Our target was a DUF2147 domain-containing protein from Alphaproteobacteria.

Target sequence: MKTHTRLGRLALIAAIGLTNILPATASPEGTWEIESRDSRYAVSLCGDGTQLCAELIWLGNGADNEQNMPYLNTLLIDRASPTKPGEWQGKLHLFGQTADGTITQVSPDQITLRGCVALVLCKSYQMYRFAE

Starting minibinder: MNAEEFRELKEKLMGVLKKTKDPEKIIMEALALQPGENEFMPSLFQEFKALKDGMSKEEQIAFMREKMQGRLEELEAQ

Computed backbone of the complex, before any changes:
Amino acid sequence: MKTHTRLGRLALIAAIGLTNILPATASPEGTWEIESRDSRYAVSLCGDGTQLCAELIWLGNGADNEQNMPYLNTLLIDRASPTKPGEWQGKLHLFGQTADGTITQVSPDQITLRGCVALVLCKSYQMYRFAE
Amino acid sequence: MNAEEFRELKEKLMGVLKKTKDPEKIIMEALALQPGENEFMPSLFQEFKALKDGMSKEEQIAFMREKMQGRLEELEAQ
Repeated sequence: MKTHTRLGRLALIAAIGLTNILPATASPEGTWEIESRDSRYAVSLCGDGTQLCAELIWLGNGADNEQNMPYLNTLLIDRASPTKPGEWQGKLHLFGQTADGTITQVSPDQITLRGCVALVLCKSYQMYRFAE
Repeated sequence: MNAEEFRELKEKLMGVLKKTKDPEKIIMEALALQPGENEFMPSLFQEFKALKDGMSKEEQIAFMREKMQGRLEELEAQ
């Protein structure tokens, strides 16, 4: 008669799948500073959760003047709609005027803001992530 | 902005102004969009904003042409 040997302990090691993880896109949310370093914006996802908002939250380095101060705590961007990963389109609100805007997150720490008037008069701005 | 870039901007703006029924709107929008290129545009925005209500459409277009041309000549002299 053969004696039964106790089976070893069951060790459950969850196999980590070999599935391809989609590239993580950096969130656009956070505080951003314009390249001239005289304004800062709170950028968030808003509306239906995919739209982009940007609020002017700080003016400094000479931009805290009578022309600009009325726009403090107002939206530069109100619910710009996504057009593709890392890109939104909507209106830019600049000094009581509007322009057609495209917002492109070109890296985790850089946004390009492009505004156009009459389709042909265009200007681009760079924004960089600001750490408090 | 160098003179060649500014000449292109002036020509684009004046081309739009020749075709529009609302030059005041286009001037206000364009100047608001361009304030960061040099100190010229922010100053011109405030000046136009203060003077526009006393100008006809033709006077607004002429004002912009004269100011843009004057700045272009300054840049060309540098």

All the structures and binding outcomes here were predicted by computer, and none was measured.

We begin with L13E+P35N, which sent computed binding far below that of its parent, the starting design. In the binder's first helix, L13 had rested against target L121, while P35, in the second helix, had no steady partner. The candidate could not be placed reliably on the target. A charge beside a leucine was a plausible problem, but the two edits could not be separated.

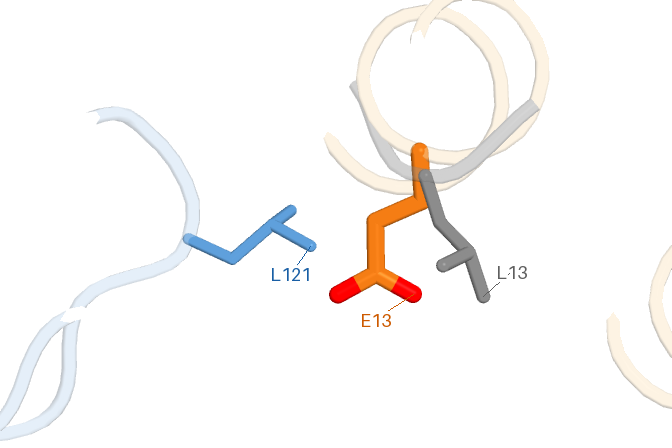
L13E beside target L121, laid onto the parent's pose, with the old side chain in gray, the new in orange and the target in blue. These views use one predicted model apiece and draw its polar contacts as dashes; the text follows the consensus of the predictions, so the two can differ.

With A32Y+Q34E, computed binding also went down sharply. In the second helix, A32 had nestled against target L94, F95 and Q97, and Q34 had grazed target K123 and Y125. No dependable pose emerged, so crowding by the much larger tyrosine was only a guess.

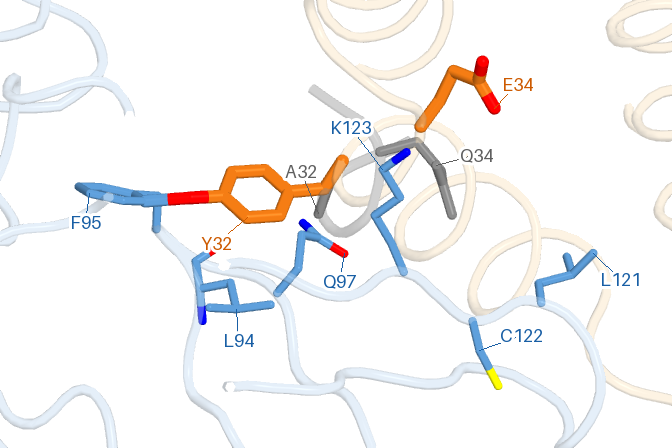
A32Y+Q34E with target L94, F95, Q97, L121, C122 and K123.

Next came V16A+M28Q, and a steep drop in computed binding. V16, in the first helix, had touched target A118, and M28, in the second, had lain against target Q97. Shrinking one and making the other polar may have removed useful nonpolar surface, though the new complex was too uncertain to show it.

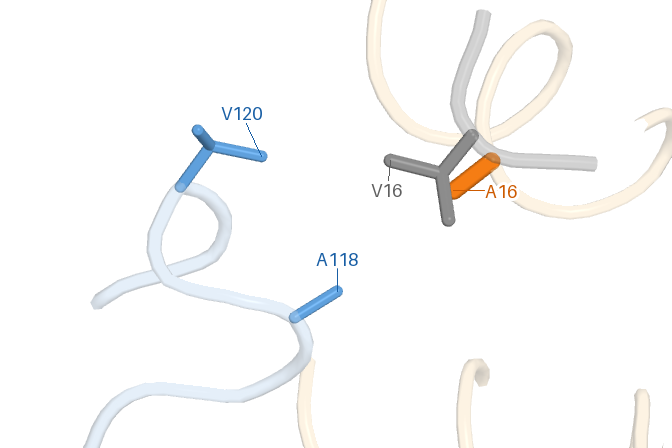
V16A, laid onto the parent's pose, with target A118 and V120.

The single edit S43K took computed binding a long way down. S43, in the binder's third helix, had made no consistent contact with the target, yet the lysine version had no well-defined pose. The contacts did not explain this loss.

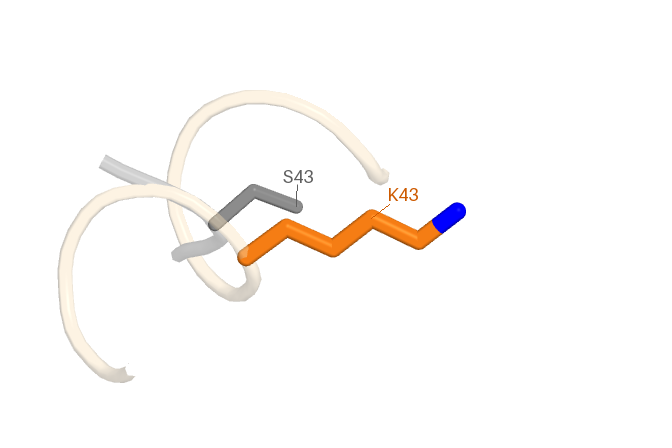
S43K, with no target residue near enough to be drawn.

For K12M+Q46G, computed binding fell heavily. K12, in the first helix, had only brushed target V120 and L121, while Q46, in the third, had leaned on target Q67. Glycine might have loosened its helix, but without a trustworthy pose neither edit could be singled out.

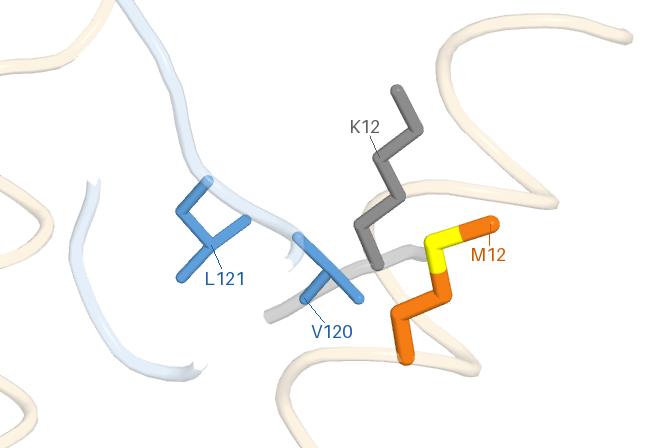
K12M near target V120 and L121.

What about E37W? Computed binding went far down. E37, in the second helix, had lacked a steady partner. The tryptophan reached target S39, L56, L59, N68, Y71 and F95, with a hydrogen bond to Y41 and a backbone hydrogen bond to N68. The binder also shifted, gaining contacts through V16 and Q34 while its L33 left target C122. Perhaps accommodating the big ring compromised the original fit, despite all those new contacts.

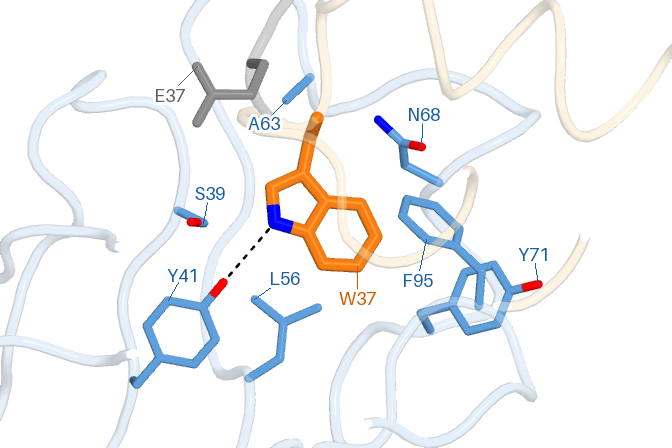
E37W, with the old binder laid onto the new pose, among target S39, Y41, L56, A63, N68, Y71 and F95.

Then came P35V, and computed binding went up by a wide margin. Where the proline had made no lasting contact, valine settled against target F95. Binder V16 also picked up target L121, while binder Q46 let go of target Q67. A small hydrophobic side chain suits an aromatic neighbour, and removing proline may also have eased the second helix. This candidate became the parent.

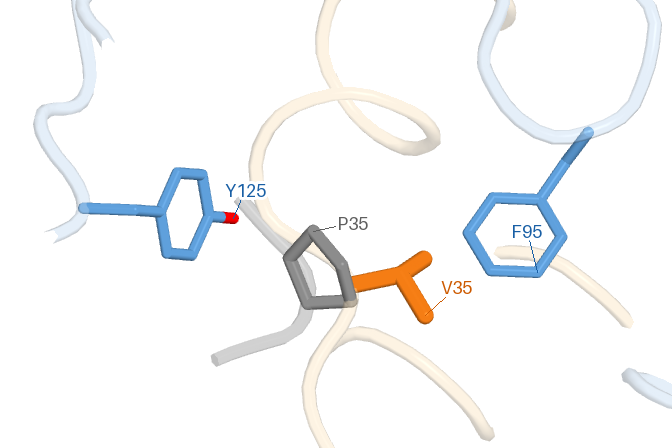
P35V with target F95 and Y125.

On that new parent, L9P drove computed binding steeply down. L9 had only skimmed target L121, so there was little direct contact to lose, yet no reliable pose remained. Proline lacks the backbone hydrogen that a helix uses for bonding, and it probably disturbed the first helix, which also carried L13 and V16.

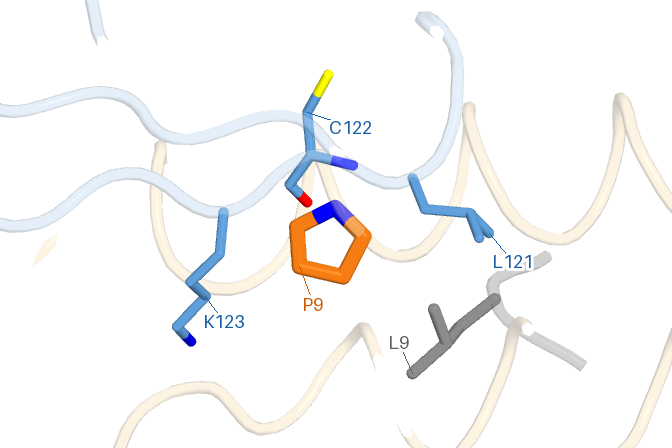
L9P, laid onto the parent's pose, near target L121, C122 and K123.

The pair E29L+E37L lowered computed binding greatly. In the second helix, E29 had touched target V117, and leucine kept that contact while spreading over target L94, Q97, T98 and A99. Binder L37 found no steady partner, and binder L33 traded target C122 for L94. The cost could have come from that rearrangement or from losing either glutamate.

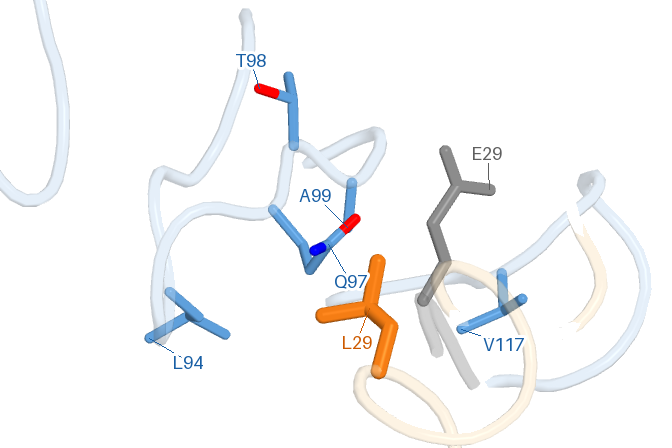
E29L with target L94, Q97, T98, A99 and V117.

With I26M+E37I, computed binding went down sharply as well. I26, in the second helix, had sat at the fringe of target V117, A118 and L121, and methionine made firmer contact with A118. Binder I37, like the glutamate before it, held on to nothing consistently. The contacts offered no clear cause, although a hydrophobic residue at binder position 37 had again accompanied a loss.

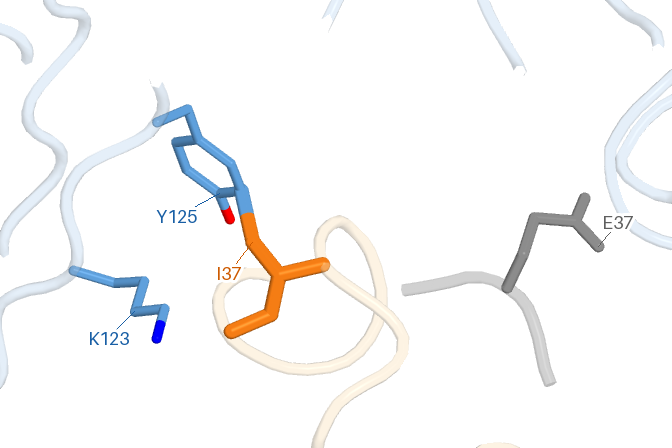
E37I, with the old binder laid onto the new pose, near target K123 and Y125.

A32T brought a large fall in computed binding. Threonine kept the alanine's contacts with target L94 and Q97 but lost F95. Binder F45 also came away from target F95, and binder M28 from target Q97, although binder Q46 gained a hydrogen bond to target Q67. The branched, polar side chain seemed to fit this snug site poorly and unsettle its neighbours.

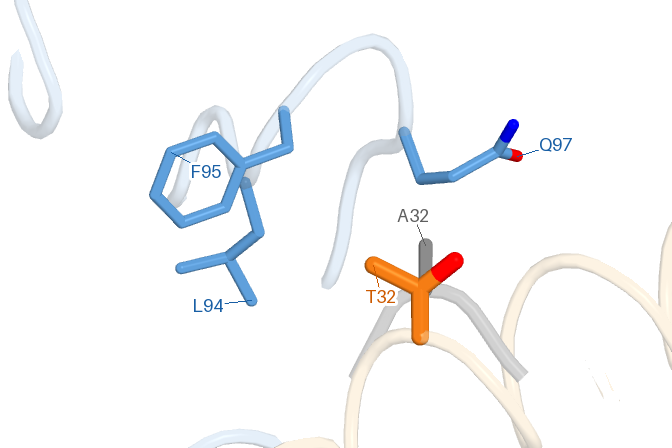
A32T with target L94, F95 and Q97.

Back in the first helix, L13R sent computed binding far down. Arginine still lay against target L121, as leucine had, but the binder moved. Its L33 lost target C122 and K123, and its Q34 lost target K123 too. A long, charged side chain on this nonpolar patch may have forced a shift that the second helix paid for.

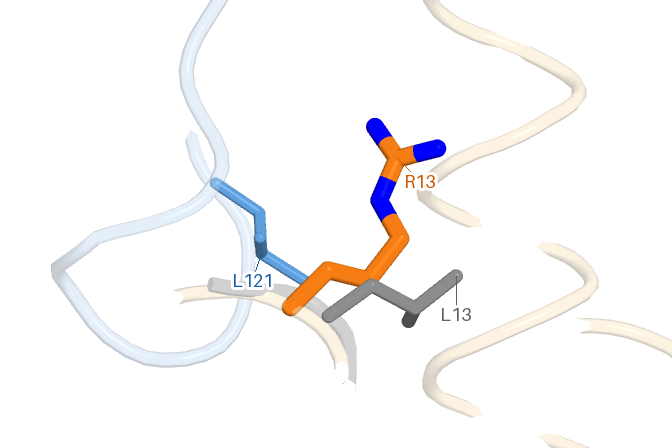
L13R beside target L121.

When the edit was F45L, computed binding dropped far below the parent's. F45 had reached from the third helix to target F95, and leucine no longer made that contact. Both side chains are hydrophobic, so the reach or flat face of the ring was probably what mattered.

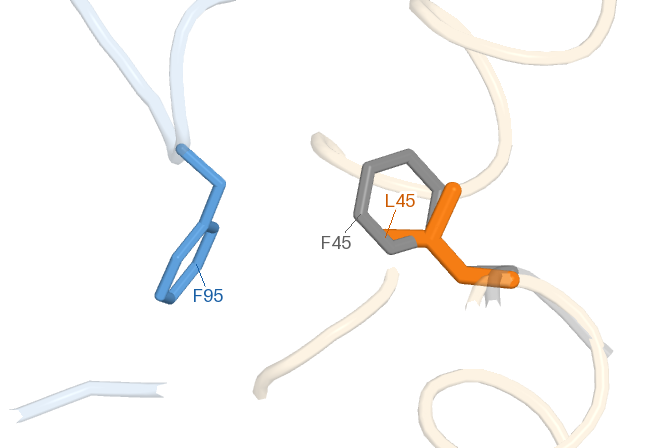
F45L near target F95.

A32Y returned, this time alone, and computed binding fell steeply. Tyrosine touched the same target residues as alanine, L94, F95 and Q97. Nearby, binder I26 gained target V117 and binder E29 formed a hydrogen bond to target T98, but binder L33, Q34 and V35 parted from target C116, K123 and F95, respectively. Together with the threonine result, this suggested that position 32 had to stay small for the helix to lie close.

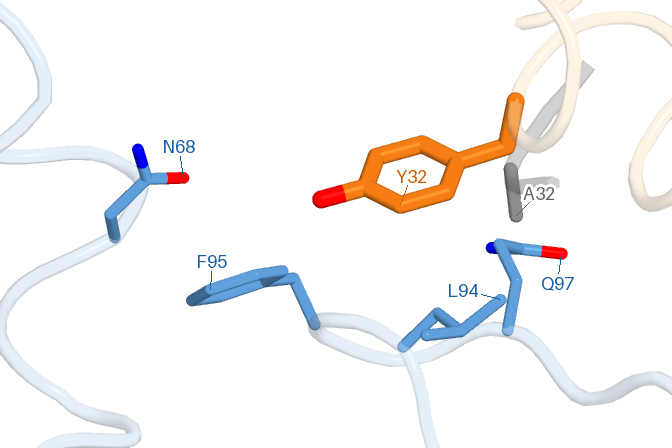
A32Y with target N68, L94, F95 and Q97.

With Q34F, computed binding went up. In the parent, this second-helix glutamine had rested on target K123. Phenylalanine kept that contact and extended across target L121 and C122, while binder Q46 regained target Q67. The broad ring likely covered the nonpolar surface of this strand more fully. The candidate became the parent, now carrying P35V+Q34F.

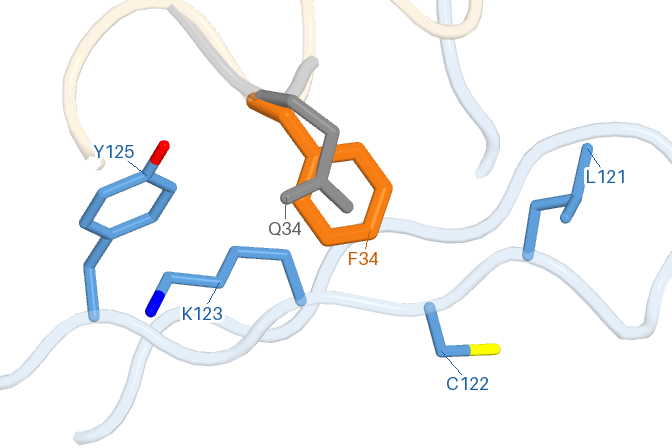
Q34F with target L121, C122, K123 and Y125.

M28Y took computed binding down. Tyrosine met target Q97 just as methionine had, adding no new partner, and binder Q46 slipped off target Q67. The flexible methionine may have fitted better than a rigid ring, but the contacts gave little to go on.

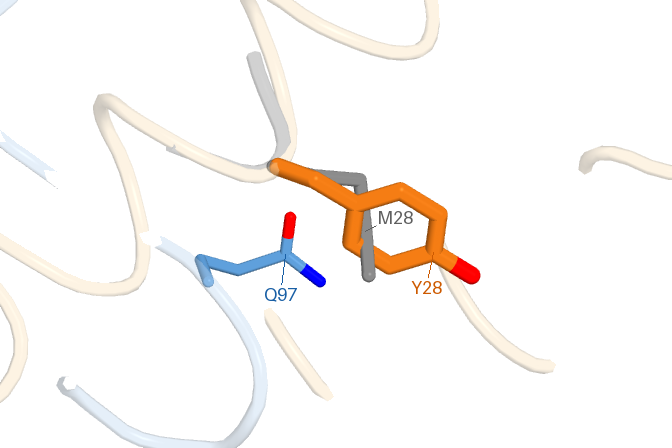
M28Y beside target Q97.

For E29Q+P42G, computed binding rose. Glutamine kept the glutamate's contact with target V117 and added hydrogen bonds to both the backbone and the side chain of target T98. An amide can donate hydrogen bonds where a charged glutamate cannot, which may have suited that strand. Binder position 42, in the third helix, had no steady contact before or after, but replacing its proline could have helped too, so the credit could not be assigned. The gain came even though binder F34 lost target L121 and binder Q46 lost target Q67. Both edits passed into the new parent.

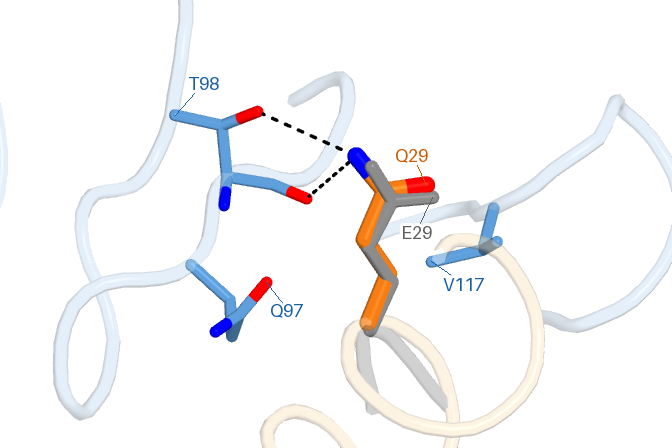
E29Q with target Q97, T98 and V117.

And F34D? Computed binding went down. Phenylalanine had lain across target C122 and K123, whereas aspartate only grazed K123 and Y125. Binder Q46 recovered target Q67, which evidently did not compensate. A negative charge near a lysine can look attractive, but covering the strand appeared to be worth more here.

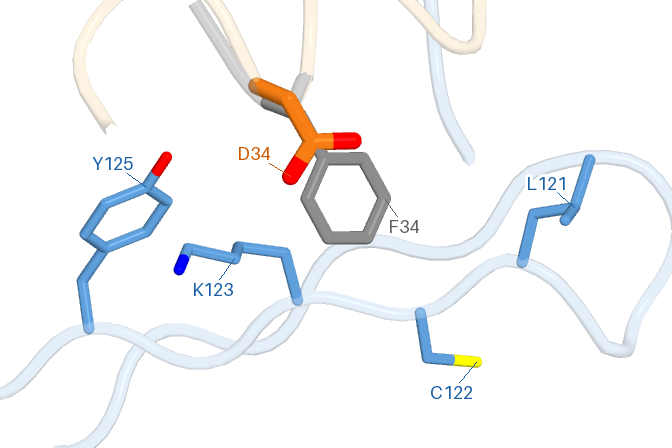
F34D with target L121, C122, K123 and Y125.

The best design overall therefore carried E29Q+Q34F+P35V+P42G. Its computed binding was far above that of the starting design, and its interface was predicted with confidence.

Final minibinder: MNAEEFRELKEKLMGVLKKTKDPEKIIMQALALFVGENEFMGSLFQEFKALKDGMSKEEQIAFMREKMQGRLEELEAQ

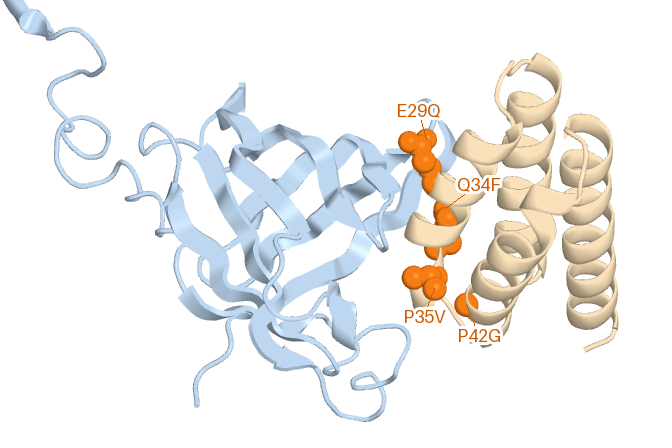
The whole final complex, with the target in pale blue, the binder in pale orange and the side chains that differ from the start as orange spheres.

So what did this target want from a binder? The predictions favored a second helix lying close against the target's strands and its loop residue F95. That meant a small alanine at binder position 32, against target L94, F95 and Q97, and a leucine at 33, against target G115, C116, C122 and K123 with a backbone hydrogen bond to Y125. They favored an aromatic ring at 34 over target C122 and K123, and a compact hydrophobic valine at 35 against target F95. Glutamine at 29, bonding to target T98, also belonged to the best design, though it was only tried together with glycine at 42.

Around that core, the predictions favored keeping nonpolar support: binder L13 on target L121, V16 on target A118, M28 on target Q97, and the ring of F45 on target F95. They also favored leaving glutamate at binder position 37, which formed a salt bridge with target K123 in the final model.

They argued against a charge at binder position 13, an acid at 34, extra bulk at 32, a smaller side chain at 45, hydrophobic replacements at 37, and a proline at 9 in the first helix. Several candidates gave one side chain more contacts and still lost computed binding, so a new contact was best judged alongside what happened to the rest of the interface.